# Designing a nanobody against a bacterial copper-binding protein

The target is a copper-binding protein from Burkholderiales, possibly a single domain of it. The site is a stretch of strands and adjoining loops that mixes charged and greasy side chains.

Target sequence: MPTAAAAAAATEPARNSLPWAEAEVRRVDAAAGKISLKHGDIKNLDMPPMTMVFQLRDKALLGNLKAGDRVRFTADKVNGSYTVVDIQPLP

Starting nanobody: QVQLVETGGGLVQPGGSLKLSCAASGSISSFDILGWYRQAPGKQRELVATMFDDEPSGSEDSVKGRFTISRDNAKNTVYLQMNSLKPEDTAVYYCNAMNFFNADADYWGQGTQVTVSS

A model of the two together, with the target as the first chain:
């Protein structure tokens, strides 16, 4: 059986089936579940590098993220809304 | 409390240009995020251009280099300059103005139709 950390990455296919993108966090509103990211290419959305606002699918994913943090994330368009599916700090 | 009204749409030939306007009933200088979106029949709404703290920011790859967002704070107006138009650009175009930290400040216009056809 995979470990808990490996299982989260490997056994969550919907979360991990989307390509990872990298970003710098610009703004966080944890109560509203919003984040502004200066991101690189998001391949599944055909989005070039830009800064934009995303909703979080699960605002608990925000953890302690703050402006200036470097992150990797996955995103999708859900009912016309640009949504972060998973997000993690980068070292 | 703020109303946004888009104008400038219409019928245009492929390769042509249009400039859309989005007039706000209040000061647009109080919004930190401005955007233009479009929705073609049978498709989800998509972002075409955005301006974050007066910095124009990318657009979807399909419109890259062809569409430019700008603003005129004195006229309380946001613009979308559209060049080299293609039939695939046919859609209703909406402007959006929001404040990041104020959830009640997220306003949308009613949209303006752009049709690219010979």
């Amino acid at each position: 059986m995979p470990t808990a950390a490996a299982a989260a990455a490997a056994t969550e296919p919907a979360r991990n089936s989307l390509p990872w993108a990298e970003a710098e966090v610009r703004r966080v509103d944890a109560a509203a579940g919003k984040i502004s990211l200066k991101h690189g290419d998001i391949k599944n959305l055909d989005m070039p590098p830009m800064t934009m606002v995303f909703q979080l699918r699960d605002k608990a994913l925000l953890g302690n993220l703050k402006a200036g943090d470097r992150v990797r994330f996955t995103a999708d368009k859900v009912n016309g809304s640009y949504t972060v599916v998973d997000i993690q700090p980068l070292p | 409390q703020v109303q946004l009204v888009e104008t400038g749409g219409g019928l245009v030939q492929p390769g042509g240009s249009l400039k859309l306007s989005c007039a706000a009933s209040g000061s647009i200088s109080s919004f930190d995020i401005l955007g233009w979106y479009r929705q073609a029949p049978g498709k989800q709404r998509e972002l075409v251009a955005t301006m974050f703290d007066d910095e124009p920011s990318g657009s979807e790859d399909s419109v890259k280099g062809r569409f430019t967002i700008s603003r005129d704070n004195a006229k309380n107006t946001v613009y979308l300059q559209m060049n080299s138009l293609k039939p695939e650009d046919t859609a209703v175009y909406y402007c959006n103005a929001m404040n990041f930290f104020n959830a009640d400040a997220d306003y949308w216009g009613q949209g303006t139709q752009v049709t690219v056809s010979s």

Residues are numbered sequentially along each chain, without an antibody numbering scheme. All structures and binding changes here come from computation, not from the lab. Each variant is built on, and compared with, the best design so far, called the parent sequence.

## 1. Asp32Gln

The binder's Asp32, in CDR1, forms a salt bridge with target Arg27. Might the Asp32Gln variant be expected to bind more poorly?

Prediction: Yes, much more poorly.

No reliable binding pose emerges. Glutamine can hydrogen-bond but is neutral, so the negative charge probably matters beside this arginine.

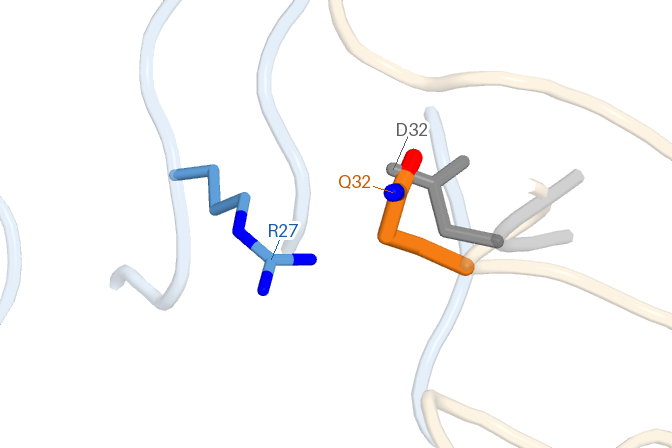
Asp32Gln beside target Arg27, with the old side chain gray, the new one orange and target residues blue. Dashes in these pictures mark polar contacts in a single prediction; the text counts only contacts that most of the models share.

## 2. Ser57Gly/Phe100Ile/Phe101Tyr

In CDR2, Ser57 hydrogen-bonds to the backbone of target Thr51. In CDR3, Phe100 rests against target Arg27, Val28, Asp29, Lys34, Ile35, Ser36 and Val53, and its backbone hydrogen-bonds to Lys34. Phe101 touches target Arg27 and Asp29. How would you describe the impact of Ser57Gly/Phe100Ile/Phe101Tyr?

Prediction: Strongly negative, most likely.

Gly57 holds no lasting contact, Ile100 reaches only target Arg27, Lys34 and Ile35, and Tyr101 keeps only Arg27. New contacts elsewhere apparently cannot compensate. The shrunken footprint at position 100 is a suspect, but the edits come together.

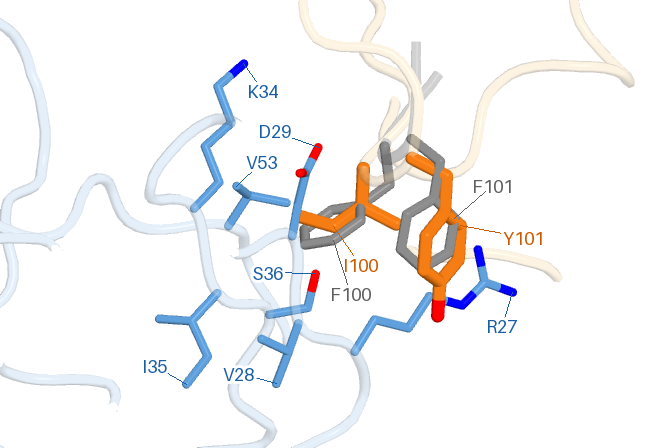
Phe100Ile and Phe101Tyr with target Arg27, Asp29, Lys34 and Ile35.

## 3. Phe52Val

The binder's Phe52, in CDR2, lies against target Arg27, Ser36 and Thr51. What happens to binding when the binder carries Phe52Val?

Prediction: Binding probably improves.

Val52 touches only target Thr51, so added contact is not the explanation. Perhaps a smaller side chain relieves crowding near target Arg27. This variant becomes the parent sequence.

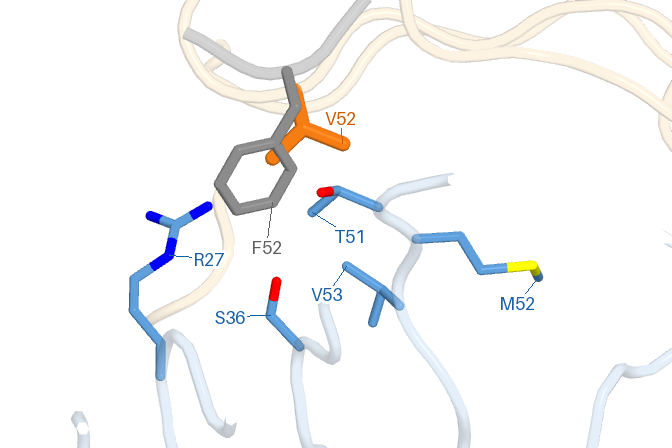
Phe52Val with target Arg27, Ser36 and Thr51.

## 4. Phe100Ile

The binder's Phe100 spans the target patch around Arg27, Lys34 and Val53. In which direction does Phe100Ile alone push binding?

Prediction: Sharply downward.

The binder has no dependable placement. Isoleucine is greasy too, but its branched shape probably cannot cover the surface as a flat ring does. The parent sequence stands.

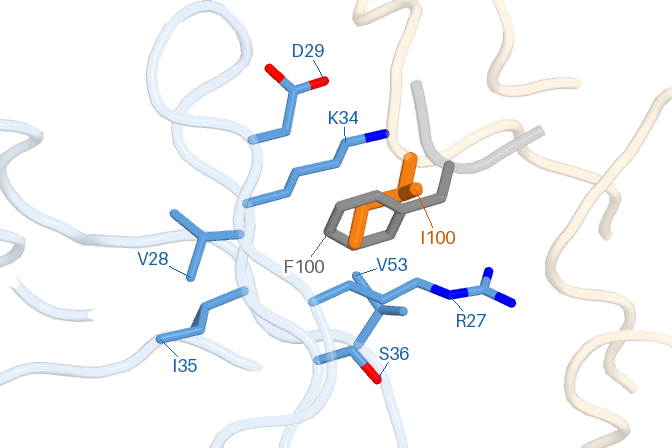
Phe100Ile with target Arg27, Lys34 and Val53.

## 5. Ser57Glu/Gly58Met/Phe100Glu

Ser57 touches and hydrogen-bonds to target Thr51, Gly58 grazes target Met50, and Phe100 covers its patch. True or false: with Ser57Glu/Gly58Met/Phe100Glu, the binder no longer binds as well as the parent sequence.

Prediction: True, it should bind far less well.

The complex is left uncertain. A carboxylate near target Asp29 and Val53 seems a poor substitute for the ring, though the bulkier CDR2 may contribute.

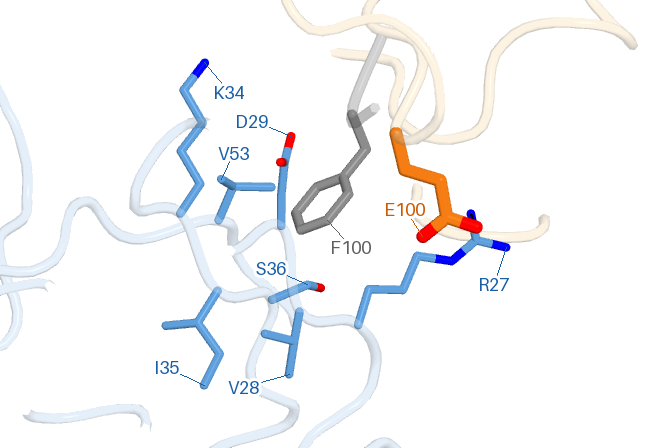
Phe100Glu with target Arg27, Asp29 and Val53.

## 6. Ser59Asn

Ser59, in CDR2, only brushes target Pro48 and Met50. What happens to binding if we go with Ser59Asn?

Prediction: Nothing really; it is roughly unchanged.

Asn59 still skims target Pro48, while the binder's Ser57 picks up target Met50. This rim position seems to accept either small polar residue. The edit is not kept.

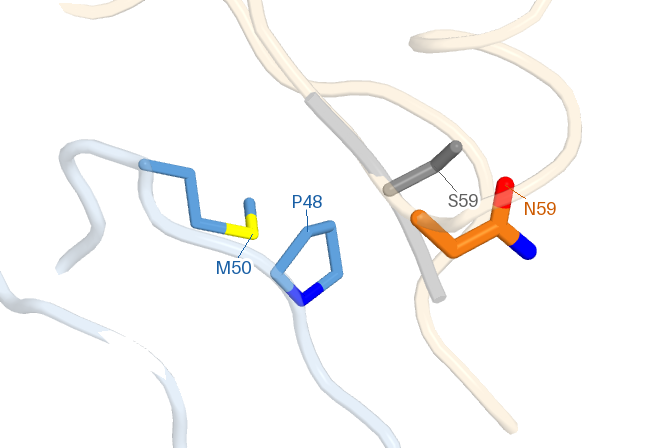
Ser59Asn with target Pro48 and Met50.

## 7. Val52Asn/Ser57Arg/Phe100Tyr

The binder's Val52 and Ser57 both meet target Thr51, and Phe100 lies across the Arg27 patch. Might Val52Asn/Ser57Arg/Phe100Tyr be expected to bind more poorly?

Prediction: Yes, far poorer binding is expected.

No clear pose results. A polar group replacing valine, a long cation replacing serine, or the ring's added hydroxyl could each be responsible.

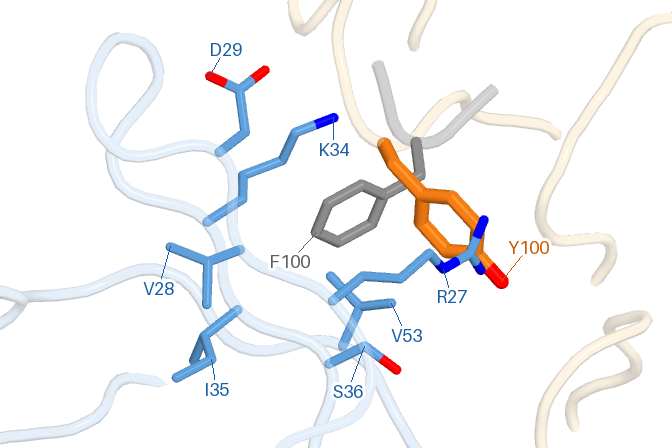
Phe100Tyr, overlaid on the parent's pose, with target Arg27, Ser36 and Val53.

## 8. Phe101Tyr

The binder's Phe101 leans on target Arg27 and Asp29. How would you describe the impact of Phe101Tyr by itself?

Prediction: Negligible, most likely.

Tyr101 retains both partners. The ring presumably does the work, with room to spare for a hydroxyl. The parent sequence is unchanged.

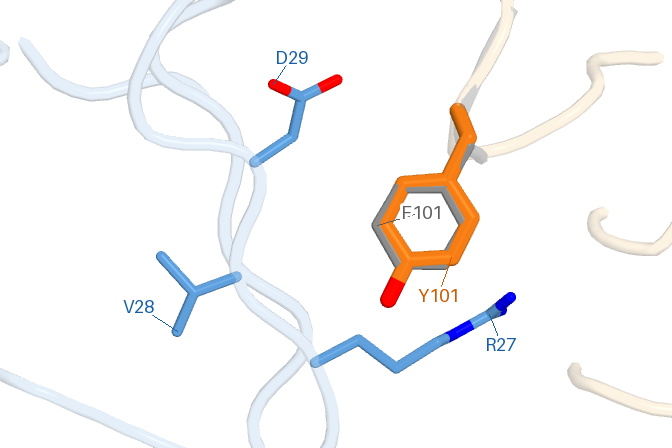
Phe101Tyr with target Arg27 and Asp29.

## 9. Thr50Leu/Ser57Asn/Phe101Val

The binder's Thr50, in CDR2, grazes target Thr51, to which Ser57 hydrogen-bonds. Phe101 meets target Arg27 and Asp29. What happens to binding with Thr50Leu/Ser57Asn/Phe101Val?

Prediction: Binding probably deteriorates badly.

The binder's position is unresolved. Losing the ring at 101 or crowding CDR2 could explain this, and the variant cannot tell them apart.

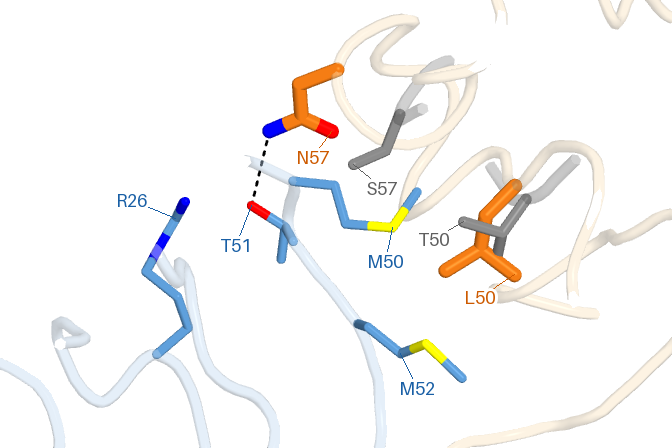
Ser57Asn and Thr50Leu with target Met50, Thr51 and Met52.

## 10. Ser57Gly

The binder's Ser57 sits against target Thr51 and hydrogen-bonds to its backbone. In which direction does Ser57Gly push binding?

Prediction: Nowhere; it stays about level.

Gly57 gives up the bond and merely brushes target Met50, so that bond is apparently dispensable. The parent sequence stays.

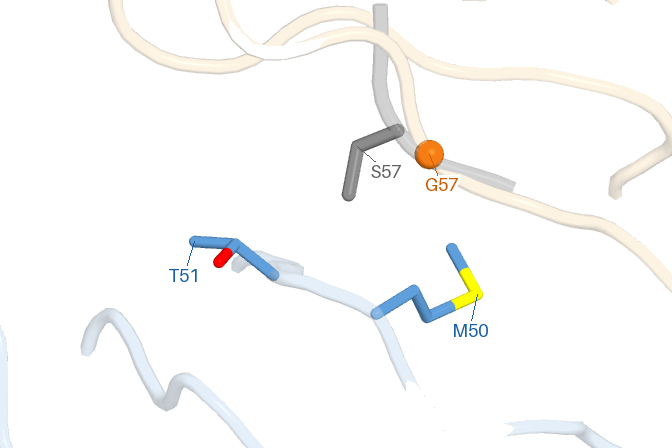
Ser57Gly with target Met50 and Thr51.

## 11. Ser57Asn/Gly58His/Phe100Trp

Ser57 and Gly58 border target Thr51 and Met50, while Phe100 covers the Arg27 patch. True or false: Ser57Asn/Gly58His/Phe100Trp binds less well than the parent sequence.

Prediction: True, and by a wide margin.

No convincing complex forms. Tryptophan is aromatic but may be too large here, although the other edits add bulk as well.

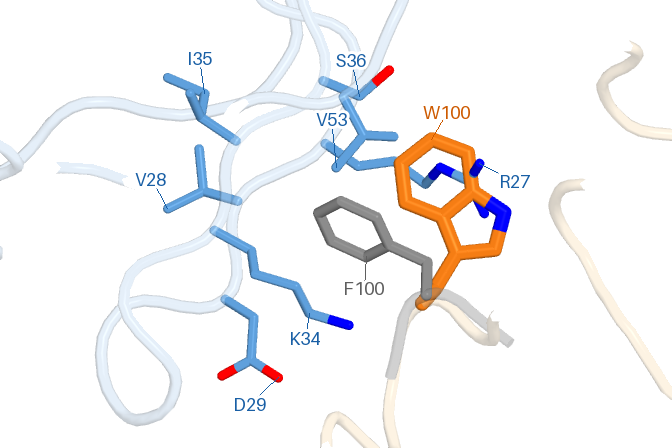
Phe100Trp, overlaid on the parent's pose, with target Arg27, Lys34 and Val53.

## 12. Asp53Asn/Ser59Gly/Phe100Tyr

The binder's Asp53, in CDR2, forms another salt bridge with target Arg27, next to Phe100. Ser59 skims target Pro48 and Met50. What happens if we go with Asp53Asn/Ser59Gly/Phe100Tyr?

Prediction: Binding gets much weaker.

The pose is uncertain. Neutralizing a partner of the arginine is a plausible cause, but the ring changes at the same time.

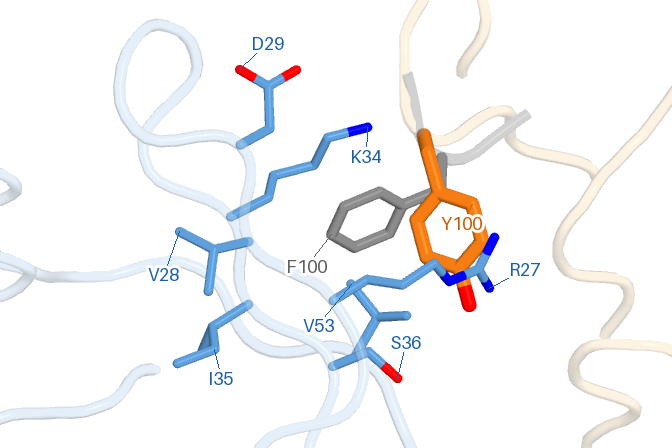
Phe100Tyr, overlaid on the parent's pose, with target Arg27, Asp29 and Ser36.

## 13. Phe100Asn

The binder's Phe100 touches both polar and greasy target residues, including Ser36 and Val53. Might Phe100Asn be expected to bind more poorly?

Prediction: Yes, much more poorly.

This edit alone leaves no trustworthy pose. A small amide probably cannot replace the ring's broad nonpolar face, even among polar neighbors.

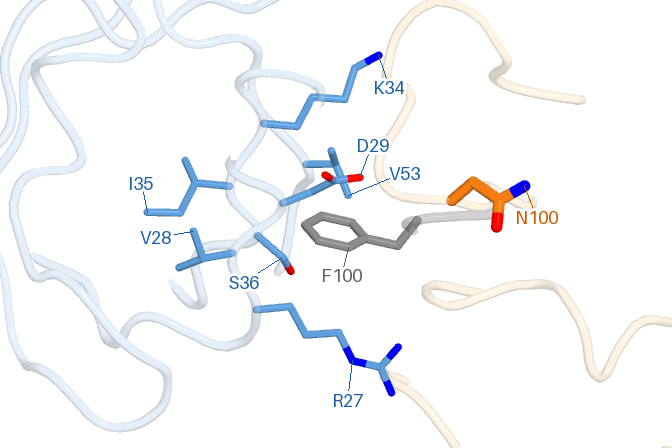
Phe100Asn with target Lys34, Ser36 and Val53.

## 14. Asp32Pro/Ile33Met/Phe100Tyr

In CDR1, Asp32 pairs with target Arg27 and Ile33 touches target Val53; Phe100 meets both. How would you describe the impact of Asp32Pro/Ile33Met/Phe100Tyr?

Prediction: Severely negative, most likely.

No settled arrangement appears. Proline removes the charge, as glutamine did, and constrains the backbone, though either other edit may add to the loss.

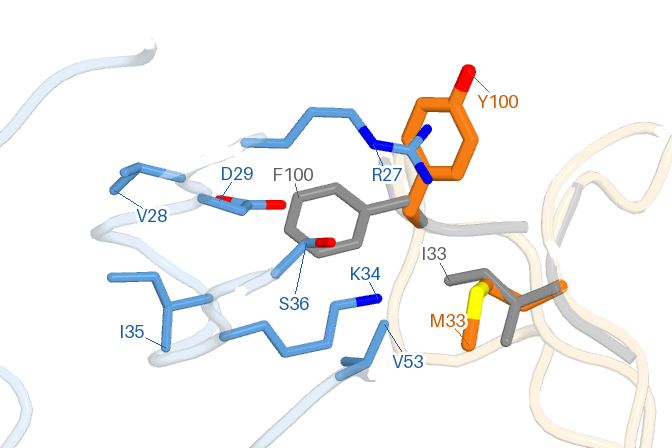
Phe100Tyr and Ile33Met, overlaid on the parent's pose, with target Arg27 and Val53.

## 15. Gly58Val/Met98Glu/Phe100Tyr

Gly58 grazes target Met50, Met98 in CDR3 has no consistent partner, and Phe100 covers its usual patch. What happens to binding with Gly58Val/Met98Glu/Phe100Tyr?

Prediction: Binding probably deteriorates, though not drastically.

Val58 brushes target Pro48 and Met50. Glu98 gains a salt bridge to target Lys34, and the binder's Glu55 gains one to target Arg26. Tyr100 hydrogen-bonds to target Ser36 but otherwise touches only Arg27 and Val53, losing the backbone bond to Lys34. The binder's Asp32 also loses its salt bridge. The new pairings seem not to repay those losses.

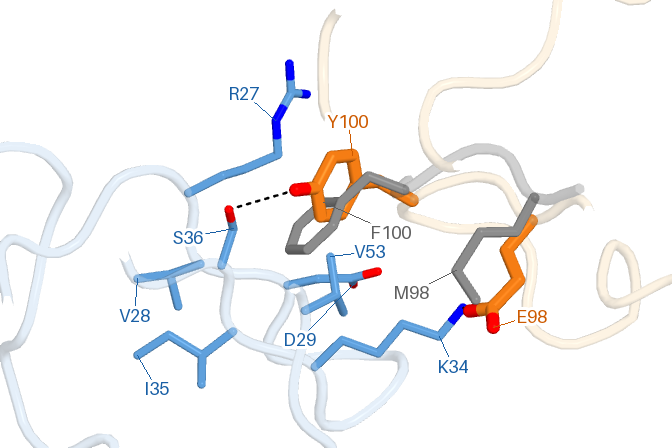
Phe100Tyr and Met98Glu with target Arg27, Lys34, Ser36 and Val53.

## 16. Thr50Ala/Gly58Pro/Phe100Met

The binder's Thr50 and Gly58 lightly touch target Thr51 and Met50, respectively, and Phe100 lies on the Arg27 patch. In which direction does Thr50Ala/Gly58Pro/Phe100Met push binding?

Prediction: Steeply downward.

The binder finds no firm placement. Flexible methionine may be a poor stand-in for a rigid ring, and proline may distort CDR2.

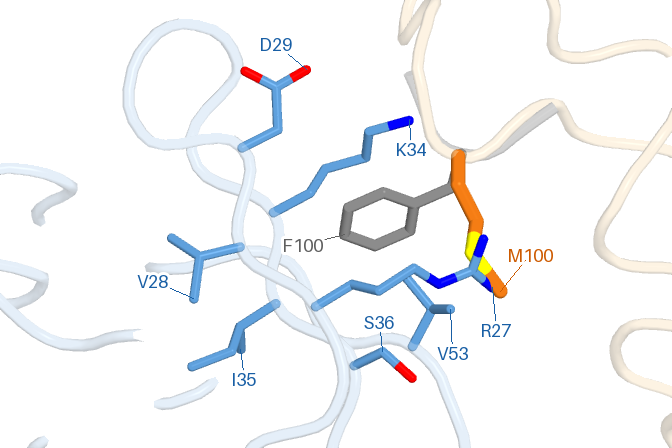
Phe100Met, overlaid on the parent's pose, with target Arg27, Ile35 and Val53.

## 17. Asp32Thr/Ser57Leu/Gly58Gln

Asp32 pairs with target Arg27, while Ser57 and Gly58 adjoin target Thr51 and Met50. True or false: Asp32Thr/Ser57Leu/Gly58Gln binds less well than the parent sequence.

Prediction: True, it should bind far less well.

The pose is unreliable even with Phe100 intact. This fits a need for charge at position 32, without clearing the larger CDR2 residues.

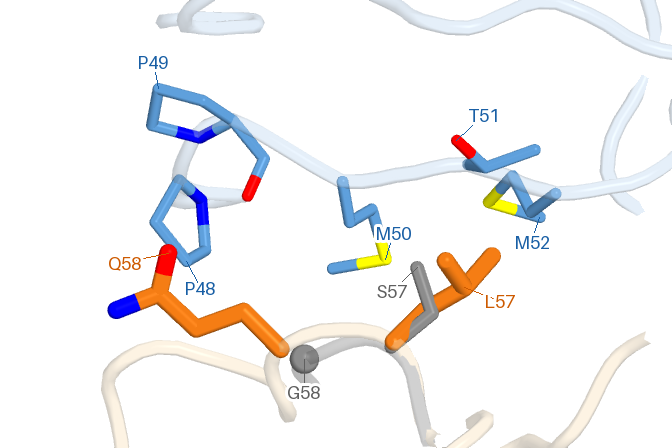
Ser57Leu and Gly58Gln, overlaid on the parent's pose, with target Pro48, Met50 and Thr51.

## 18. Ile33Val/Val52Phe/Phe100Asp

The binder's Ile33 touches target Val53, its Val52 touches target Thr51, and Phe100 spans the Arg27 patch. What happens if we go with Ile33Val/Val52Phe/Phe100Asp?

Prediction: Binding gets far weaker.

Val33 keeps its partner, and the restored Phe52 reaches target Arg26, Arg27, Ser36 and Thr51. Asp100 retains only target Arg27, and Phe101 loses target Asp29. Contacts gained elsewhere apparently cannot replace the ring at 100, and undoing the helpful edit at 52 may also hurt.

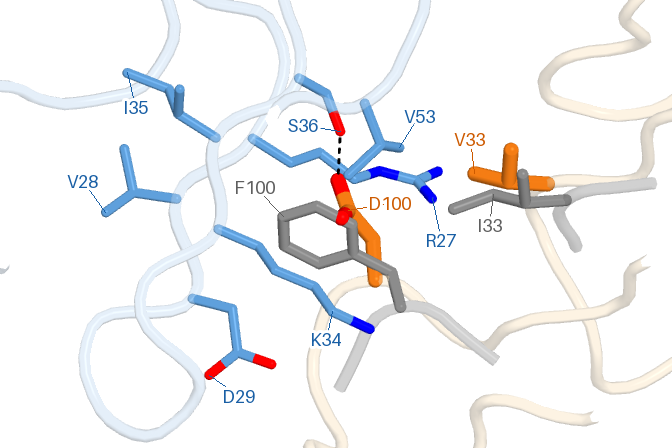
Phe100Asp and Ile33Val with target Arg27, Asp29 and Val53.

## 19. Ser57Gly/Ser59Asn/Phe101Tyr

Ser57 hydrogen-bonds to target Thr51, Ser59 skims target Pro48 and Met50, and Phe101 rests on target Arg27 and Asp29. Might Ser57Gly/Ser59Asn/Phe101Tyr be expected to bind more poorly?

Prediction: No; it should bind better.

Gly57 brushes target Met50, Asn59 brushes target Pro48, and Tyr101 keeps the ring's partners. In the binder's framework, Leu47 gains target Met50 and Val63 gains target Pro48. Each edit was neutral alone, so the benefit seems to belong to the combination, perhaps by letting the framework settle closer. These edits are kept.

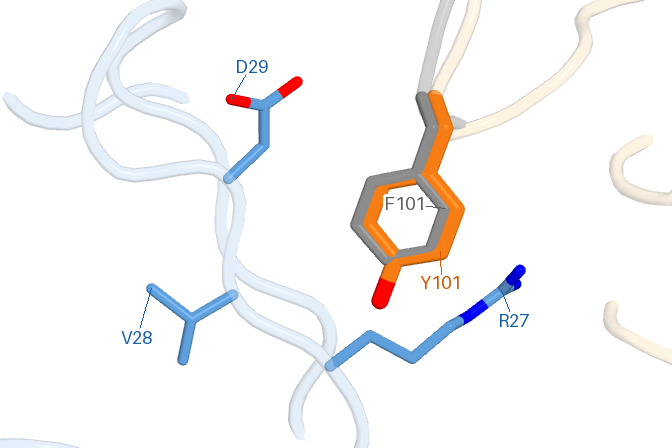
Phe101Tyr with target Arg27 and Asp29.

## What this target wants

The best design carries Phe52Val/Ser57Gly/Ser59Asn/Phe101Tyr. It is predicted to bind far better than the start, with a confidently modelled interface.

Final sequence: QVQLVETGGGLVQPGGSLKLSCAASGSISSFDILGWYRQAPGKQRELVATMVDDEPGGNEDSVKGRFTISRDNAKNTVYLQMNSLKPEDTAVYYCNAMNFYNADADYWGQGTQVTVSS

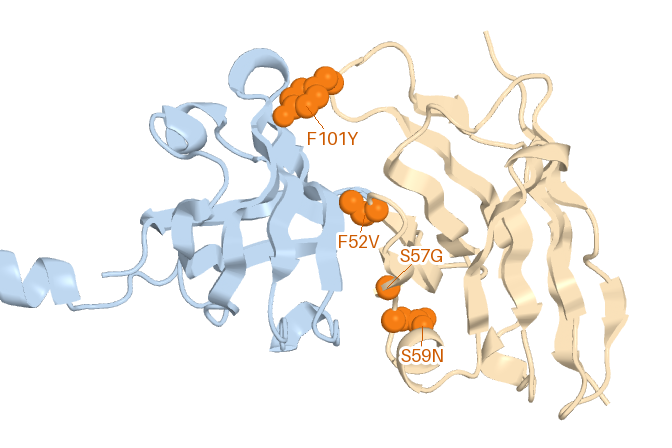
The final complex, with the target pale blue, the binder pale orange and side chains that differ from the start as orange spheres.

Above all, the predictions favor phenylalanine at binder position 100, spread over the target strands with its backbone bonded to Lys34. Isoleucine and asparagine each fare badly alone, and every combination replacing this ring also loses ground.

Around target Arg27, they favor aspartate at binder position 32 and either phenylalanine or tyrosine at 101. The binder's Asp53 also pairs with that arginine, and its Ile33 meets target Val53, though neither is tested alone. In CDR2, valine is preferred to phenylalanine at 52, and Gly57 and Asn59 help in combination with Tyr101.

The unedited framework supplies the rest of the modelled interface. Its Gln44 and Arg45 hydrogen-bond around target Lys77 to Gly80, while Tyr37, Leu47 and Val63 offer aromatic and greasy surfaces to target Tyr82, Met50, Met52 and Pro48.

The predictions argue against replacing Phe100, neutralizing Asp32, or trading those contacts for new salt bridges elsewhere. Larger residues at 57 and 58 also deserve caution, though they appear only alongside other suspect edits.